# Fitting an antibody to an RCK N-terminal domain-containing protein

A tyrosine, the second of an adjacent pair, stood where a helix gave way to a loop in the RCK N-terminal domain-containing protein of *Campylobacter sputorum*. The surface around it was the site for an antibody Fv, which a script mutated one design at a time. Every structure and every verdict on binding came from prediction, not measurement.

Target sequence: MQIIGDRLINYEPLTYTKNPSNLHEHIVFDYDEKNIQLALNSNLKFSLIVNDSYEAIMANALGAKFIIIKNENIIHEIQNLATYYLFDSKIAMIVNDKNDILRAIKLRIDAVIYRRAIKNGNF

Starting antibody: VH: EVQLLESGGGLVQPGGSLRLSCAASGFTFSKYEMSWVRQAPGKGLEWVSAINVKGGVAYYADSVKGRFTISRDNSKNTLYLQMNSLRAEDTAVYYCAREGLFAPLAFELWGRGTLVTVSS VL: QSVLTQPPSVSAAPGQKVTISCSGSSSNIEISFASWYQQLPGTAPKLLIYDNSKRASGIPDRFSGSKSGTSATLGITGLQTGDEADYYCGTFDFDAEAHVFGGGTKLTVL

Here is the predicted structure of the unmutated complex.
């Protein structure tokens, strides 16, 4: 399990945006075809917030670094899908505390991202 | 025209061997996970084996492990099932099945099947 | 033996509604994706529902699917005589590393 944003583990900050740009090294945005096209055209490093299996499959095919799932009702089944199909993208759960980490361990999630690691991340 | 066509079925004695083929046409075969699913006469569907897009990872039902081998040749658009040490309970129609790209772990396209009969 | 449990048969009159249940487990339906297949007499199976509730291409909206806990349900409204078939649920079991099907349900339209 990869851990992003722990105080003892070096990490690159992620920046949440509604408008992809090359001003940030690693951008995070909601799944949106127009913004994805902008990110691809500019060769940006990006991660996507997705809401279903279709968006997760597309996010992996499009080369997202993390596939971020906020809906805990679907994260386990999408992680199982990613493991079965050997996704290059990592399924990521947003975490705030140790209890969130323990849930992610039980679900065998690829990555956890502390909310503090995402700038502008009150989404 | 998108289709799957099975061949190689027939009558074989217990302990014998048979190789099934499935010819794919009308789509890019190398992009799809593939399975074999069988149906004994008057019975339900039973999944037999699956193989990933590159052919390096295969899964088998417990009932066929060690006896059956799934393979694929992406250059020939063909899926194979090598069946060894055949038993009477292997008697079934064998279907070639393709997963959907956006239908995860579901069989979106099916062939018409080929009958395998294992009998003395 | 079926890993997934379905009723062996259901029946209803034309125009009515039926539901077909599929009981699975915490290693399959609960953490995986349910699918439903129609098999008309003498034909290969056809995908109706995938990803728990999504209709396959060309499937009318009177077919519906849902998942709750370890169970999946197929719903058919406005029954027609052409709906007489065997219906199978399917999923992937992550403990067994295997696709699994229900035993099938025969639908009779009276």
């Amino acid at each position: 399990m990869q851990i992003i944003g722990d105080r003892l583990i070096n990490y690159e900050p992620l920046t949440y945006t509604k408008n992809p740009s090359n001003l940030h090294e690693h951008i995070v945005f909601d799944y949106d075809e127009k913004n994805i096209q902008l990110a691809l055209n500019s060769n940006l490093k990006f991660s996507l917030i997705v809401n279903d299996s279709y968006e997760a499959i597309m996010a992996n095919a499009l080369g997202a670094k993390f596939i971020i799932i906020k809906n805990e009702n679907i994260i386990h089944e999408i992680q199982n899908l990613a493991t079965y199909y050997l996704f290059d993208s990592k399924i990521a759960m947003i975490v705030n505390d140790k209890n969130d980490i323990l849930r992610a361990i039980k679900l065998r999630i690829d990555a956890v991202i502390y909310r503090r690691a995402i700038k502008n991340g009150n989404f | 025209e998108v289709q799957l066509l099975e061949s190689g079925g027939g009558l074989v004695q217990p302990g014998g061997s048979l190789r099934l083929s499935c010819a794919a046409s009308g789509f890019t075969f190398s992009k799809y996970e593939m399975s074999w699913v069988r149906q004994a006469p008057g019975k339900g569907l039973e999944w037999v084996s699956a193989i990933n897009v590159k052919g390096g990872v295969a899964y088998y039902a417990d009932s066929v492990k060690g006896r059956f081998t799934i393979s694929r040749d992406n250059s020939k658009n063909t899926l194979y099932l090598q069946m060894n040490s055949l038993r009477a309970e292997d008697t079934a129609v064998y279907y070639c099945a393709r997963e959907g790209l956006f239908a995860p772990l579901a069989f979106e396209l099916w062939g018409r099947g080929t009958l395998v009969t294992v009998s003395s | 033996q079926s890993v997934l449990t379905q009723p062996p048969s259901v029946s209803a009159a034309p125009g009515q509604k039926v539901t077909i249940s599929c009981s699975g487990s915490s290693s399959n339906i609960e953490i995986s994706f349910a699918s439903w297949y129609q098999q008309l007499p003498g034909t290969a199976p056809k995908l109706l529902i995938y990803d728990n509730s999504k209709r396959a291409s060309g499937i009318p909206d009177r077919f519906s699917g849902s998942k709750s806990g370890t169970s999946a349900t197929l719903g058919i409204t406005g029954l027609q005589t052409g709906d007489e078939a065997d219906y199978y649920c399917g999923t992937f079991d992550f403990d067994a590393e295997a696709h699994v099907f229900g035993g099938g349900t025969k639908l009779t339209v009276l």

The prefixes H: and L: mark the antibody's heavy and light chains, target residues carry no prefix, and numbering is sequential along each chain. The parent sequence is the best design at each stage.

## Design 1: glycine in place of L:Ile29

Next to the parent sequence, the variant with glycine in place of L:Ile29 was predicted to bind better. Neither residue at this CDR-L1 position made lasting contact with the target, but new packing appeared elsewhere: H:Pro104 against Tyr85, H:Leu105 against Leu81 and L:Phe94 against Tyr84. Glycine may have let the loops settle differently. The mutation was kept.

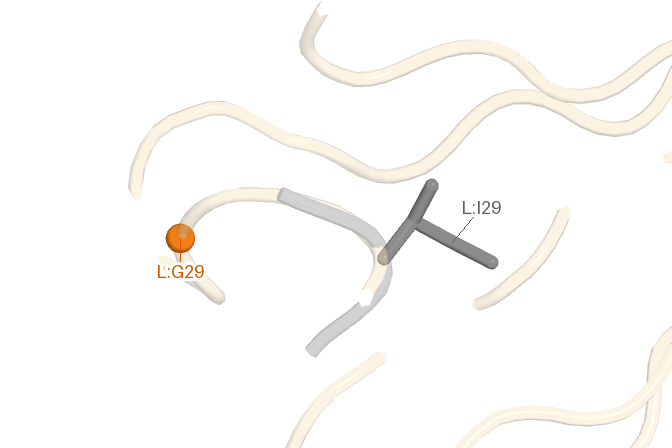
Glycine (orange) in place of L:Ile29 (gray), with the old binder laid onto the new pose and no target residue (blue in close-ups) near enough to draw. The close-ups each come from a single predicted structure, whose polar contacts are dashed; the text counts only contacts that most of the models share.

## Design 2: phenylalanine in place of H:Leu105

Binding was modelled for phenylalanine in place of H:Leu105, which hurt it badly. This CDR-H3 leucine had rested against Leu81, Tyr84 and Tyr85, with its backbone hydrogen-bonded to Tyr85. The variant could not be placed reliably on the target, so no contacts explained the loss. Leucine stayed.

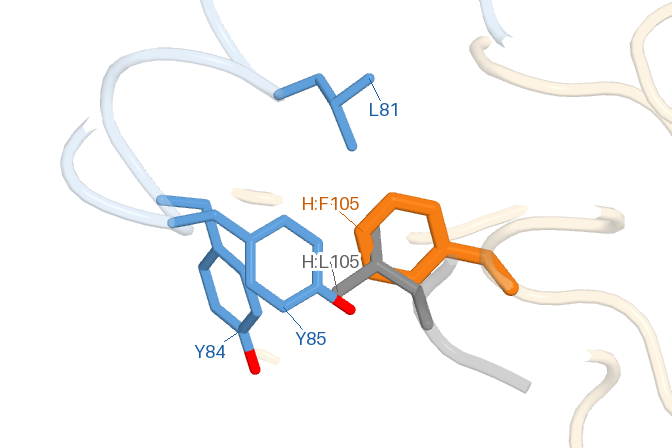
Phenylalanine in place of H:Leu105, with target Leu81, Tyr84 and Tyr85.

## Design 3: mutations at H:Glu33, L:Glu30, L:Asn52 and L:Phe92

With asparagine in place of H:Glu33, aspartate in place of L:Glu30, tyrosine in place of L:Asn52 and leucine in place of L:Phe92, predicted binding came out far weaker than for the parent sequence. H:Glu33 had touched Tyr85 and L:Phe92 had touched Tyr84, while the other two had no persistent partners. No dependable complex emerged, and no single mutation could be blamed. The set was discarded.

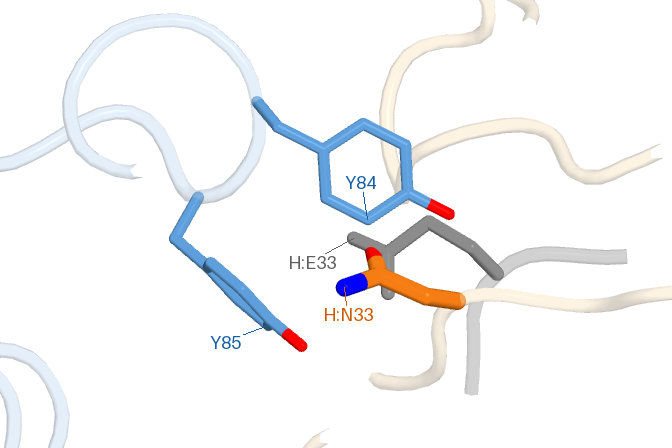
Asparagine in place of H:Glu33, with target Tyr84 and Tyr85.

## Design 4: mutations at H:Asn52, H:Val57, H:Phe102 and H:Leu105

This design put leucine in place of H:Asn52, lysine in place of H:Val57, leucine in place of H:Phe102 and phenylalanine in place of H:Leu105. Its computed binding surpassed that of the parent sequence, and all four were carried forward.

In CDR-H2, H:Leu52 laid a nonpolar side chain against Tyr84 and Tyr85, which asparagine had not engaged. H:Lys57, like the valine, held no regular contact. The unchanged H:Lys54 now lay against Leu86, hydrogen-bonded to its backbone and formed a salt bridge with Asp88.

In CDR-H3, H:Leu102 still covered Tyr54, Ile57 and Met58, and H:Phe105 kept the former leucine's contacts. A mutation that had been damaging alone was thus tolerated in new surroundings, although the gain belonged to the set as a whole.

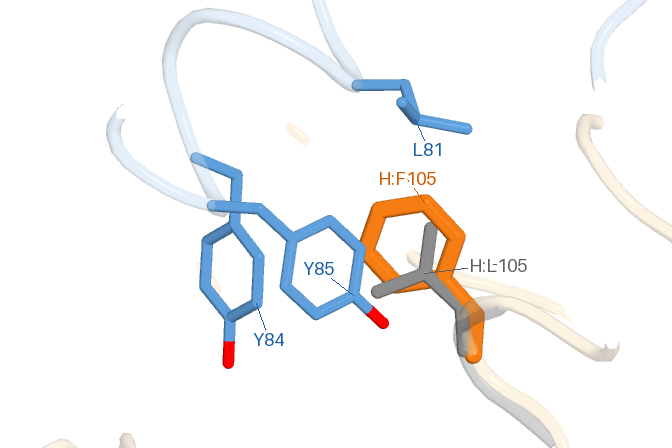
Phenylalanine in place of H:Leu105, with target Leu81, Tyr84 and Tyr85.

## Design 5: leucine in place of H:Glu33

Leucine in place of H:Glu33 was expected to lower affinity sharply. From CDR-H1, glutamate had touched Tyr85. Leucine reached Tyr84 as well, but H:Lys54 lost its hydrogen bond to the Leu86 backbone. A polar residue may have suited this position better than added hydrophobic surface did. The mutation was dropped.

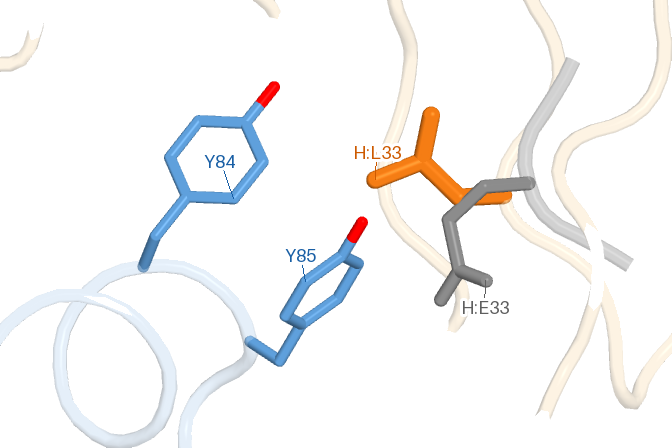
Leucine in place of H:Glu33, with target Tyr84 and Tyr85.

## Design 6: histidine in place of H:Lys54

Compared with the parent sequence, the variant with histidine in place of H:Lys54 was predicted to bind far worse. Histidine still touched Leu86 but made neither the backbone hydrogen bond nor the salt bridge to Asp88. Shorter and mostly uncharged, it probably could not stand in for lysine's long, positive side chain. Lysine was retained.

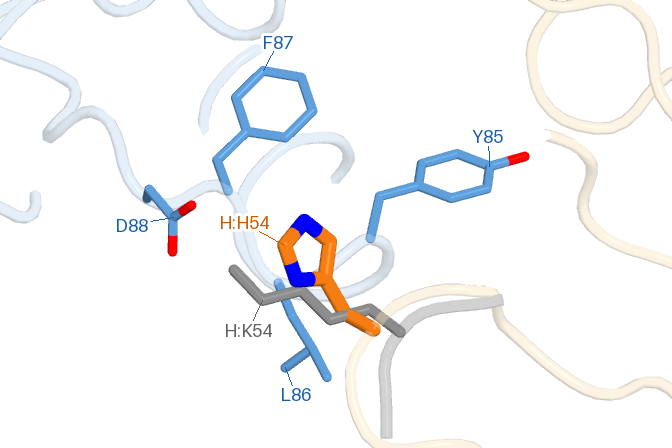
Histidine in place of H:Lys54, with target Tyr85, Leu86, Phe87 and Asp88.

## Design 7: arginine in place of H:Glu99

Binding was computed for arginine in place of H:Glu99, which harmed it severely. This CDR-H3 glutamate had both leaned on Tyr85 and hydrogen-bonded to it. Arginine is larger, opposite in charge and unsuited to accepting a bond from a tyrosine hydroxyl, although the modelled complex was too uncertain to confirm that explanation. Glutamate stayed.

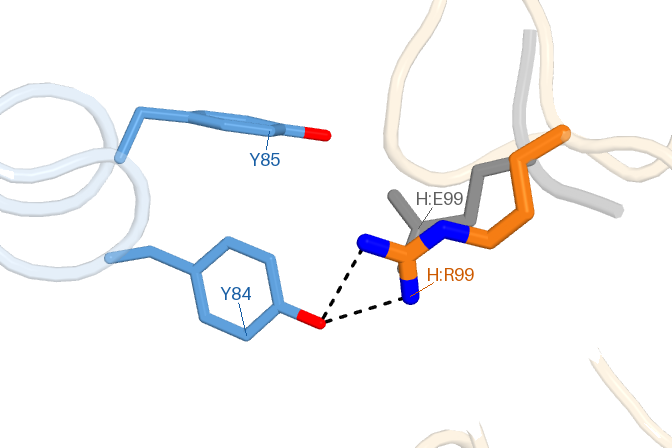
Arginine in place of H:Glu99, with target Tyr84 and Tyr85.

## Design 8: alanine in place of H:Val53

With alanine in place of H:Val53, modelled binding came out stronger than for the parent sequence. Neither residue engaged the target, though the position lay between the contacting H:Leu52 and H:Lys54 in CDR-H2. The only new contact was between L:Phe94 and Leu81, so the benefit was presumably indirect. Alanine was adopted.

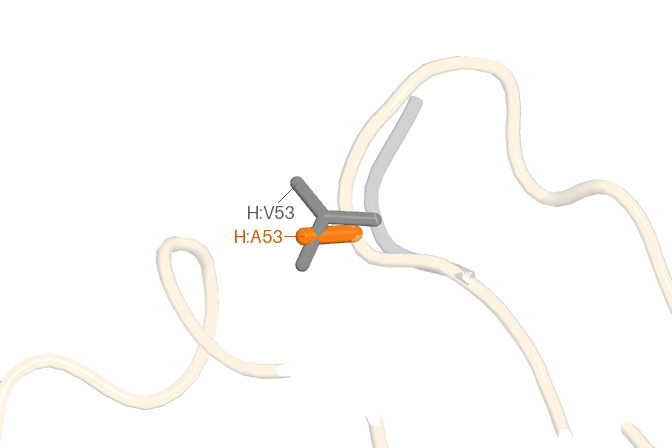
Alanine in place of H:Val53, with no target residue near enough to draw.

## Design 9: serine in place of L:Glu97

Predicted binding with serine in place of L:Glu97 resembled that of the parent sequence. This CDR-L3 position had no stable partner on the target before or after, which probably made its charge unimportant. The mutation was not kept.

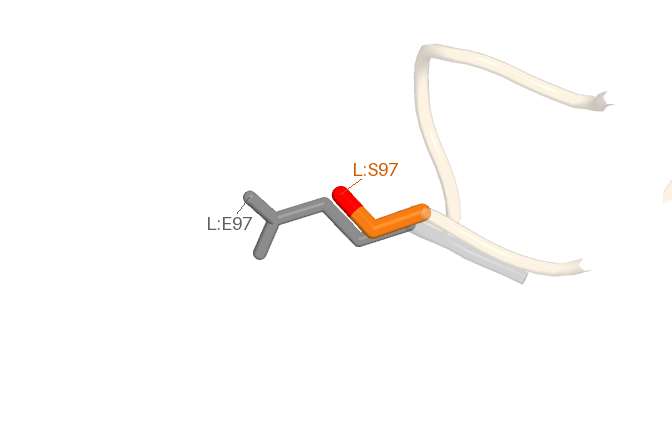
Serine in place of L:Glu97, with no target residue near enough to draw.

## Design 10: glutamine in place of L:Asp51

Glutamine in place of L:Asp51 was expected to reduce affinity greatly. The CDR-L2 aspartate had hydrogen-bonded to Ser53, whereas glutamine only grazed Ser53 and Tyr54. Packing of H:Glu99 against Tyr85 and of L:Phe94 against Leu81 also disappeared. The short carboxylate seemed better matched to the serine than a longer amide, and it was retained.

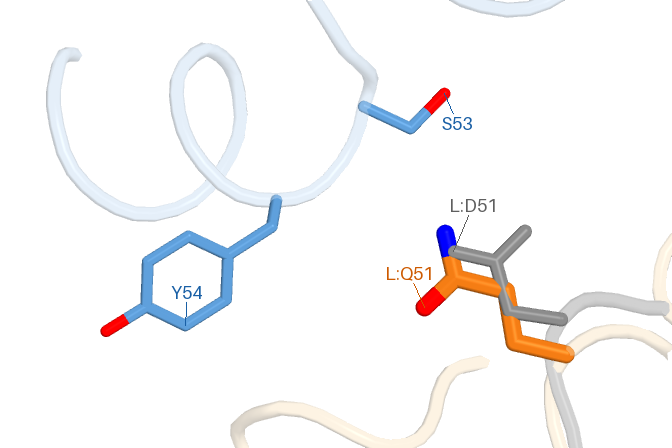
Glutamine in place of L:Asp51, with target Ser53 and Tyr54.

## Design 11: mutations at H:Glu33, H:Phe107, L:Asn52 and L:Phe92

This design put asparagine in place of H:Glu33, tryptophan in place of H:Phe107, tyrosine in place of L:Asn52 and isoleucine in place of L:Phe92. Next to the parent sequence it was predicted to bind better, and all four were carried forward.

In CDR-L2, L:Tyr52 offered a ring and a hydroxyl, gaining packing and a hydrogen bond with Glu77. H:Asn33 stayed against Tyr85 and L:Ile92 against Tyr84, while H:Trp107, like its predecessor, made no lasting contact. Elsewhere, H:Lys57 reached Leu86, L:His99 hydrogen-bonded to Tyr84, and H:Tyr59 bonded to that tyrosine's backbone.

No mutation could be credited alone. H:Asn33 and L:Tyr52 had also appeared in design 3, showing that a losing set can contain usable members.

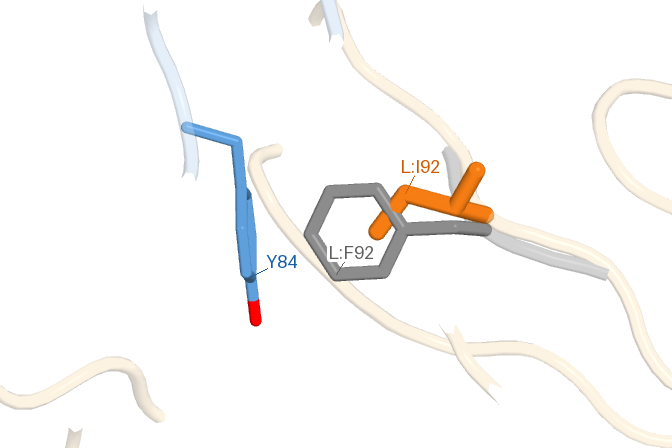
Isoleucine in place of L:Phe92, with target Tyr84.

## Design 12: tyrosine in place of L:Asp51

Binding was modelled for tyrosine in place of L:Asp51, which weakened it greatly. The ring met Tyr54, but the Ser53 hydrogen bond vanished, L:Tyr52 let go of Glu77, and H:Leu102 lost Ile57. As with glutamine, a larger neutral residue apparently disturbed contacts beyond its own. Aspartate stayed.

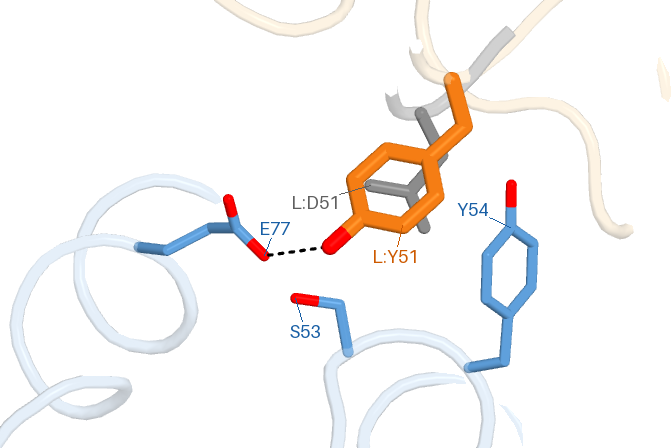
Tyrosine in place of L:Asp51, with target Ser53, Tyr54 and Glu77.

## Design 13: arginine in place of L:Lys54

With arginine in place of L:Lys54, computed binding came out about equal to that of the parent sequence. The CDR-L2 lysine had only brushed Ser53 and Tyr54, while arginine formed a salt bridge with Asp52. The cost of removing water from both charges may have offset their attraction. The mutation was not adopted.

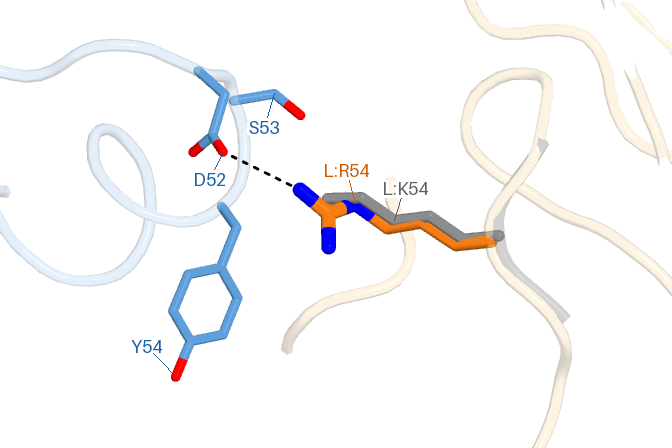
Arginine in place of L:Lys54, with target Asp52, Ser53 and Tyr54.

## Design 14: phenylalanine in place of H:Tyr59

Predicted binding with phenylalanine in place of H:Tyr59 resembled that of the parent sequence. The CDR-H2 ring still lay against Tyr84, and the lost hydrogen bond to its backbone apparently mattered little. The parent sequence stood.

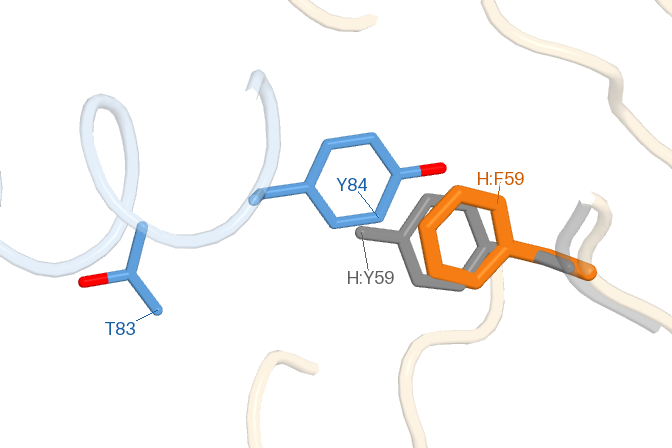
Phenylalanine in place of H:Tyr59, with target Thr83 and Tyr84.

## What the target favored

Design 11, which included the mutations of designs 1, 4 and 8, was the best overall and was predicted to bind far better than the starting antibody.

Final antibody: VH: EVQLLESGGGLVQPGGSLRLSCAASGFTFSKYNMSWVRQAPGKGLEWVSAILAKGGKAYYADSVKGRFTISRDNSKNTLYLQMNSLRAEDTAVYYCAREGLLAPFAWELWGRGTLVTVSS VL: QSVLTQPPSVSAAPGQKVTISCSGSSSNGEISFASWYQQLPGTAPKLLIYDYSKRASGIPDRFSGSKSGTSATLGITGLQTGDEADYYCGTIDFDAEAHVFGGGTKLTVL

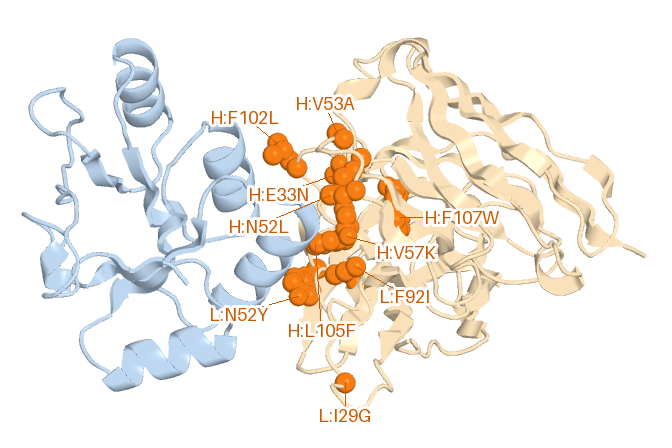
The final complex, with the target pale blue, the antibody pale orange and side chains that differ from the start as orange spheres.

The predictions favored nonpolar and aromatic side chains around Leu81, Tyr84 and Tyr85, supplied by H:Leu52, H:Tyr59, H:Pro104, H:Phe105, L:Ile92 and L:Phe94. H:Leu102 covered the patch of Tyr54, Ile57 and Met58, while the rings of L:Phe33 and L:Tyr52 met Glu77.

They also favored specific polar partners: an acceptor at H:Glu99 for Tyr85, a long cation at H:Lys54 for Asp88 and the Leu86 backbone, and a short carboxylate at L:Asp51 for Ser53. An added salt bridge to Asp52 and the hydroxyl of H:Tyr59 made little predicted difference. The changes to avoid were replacing those three polar partners, putting leucine at H:33, and introducing H:Phe105 without its accompanying mutations.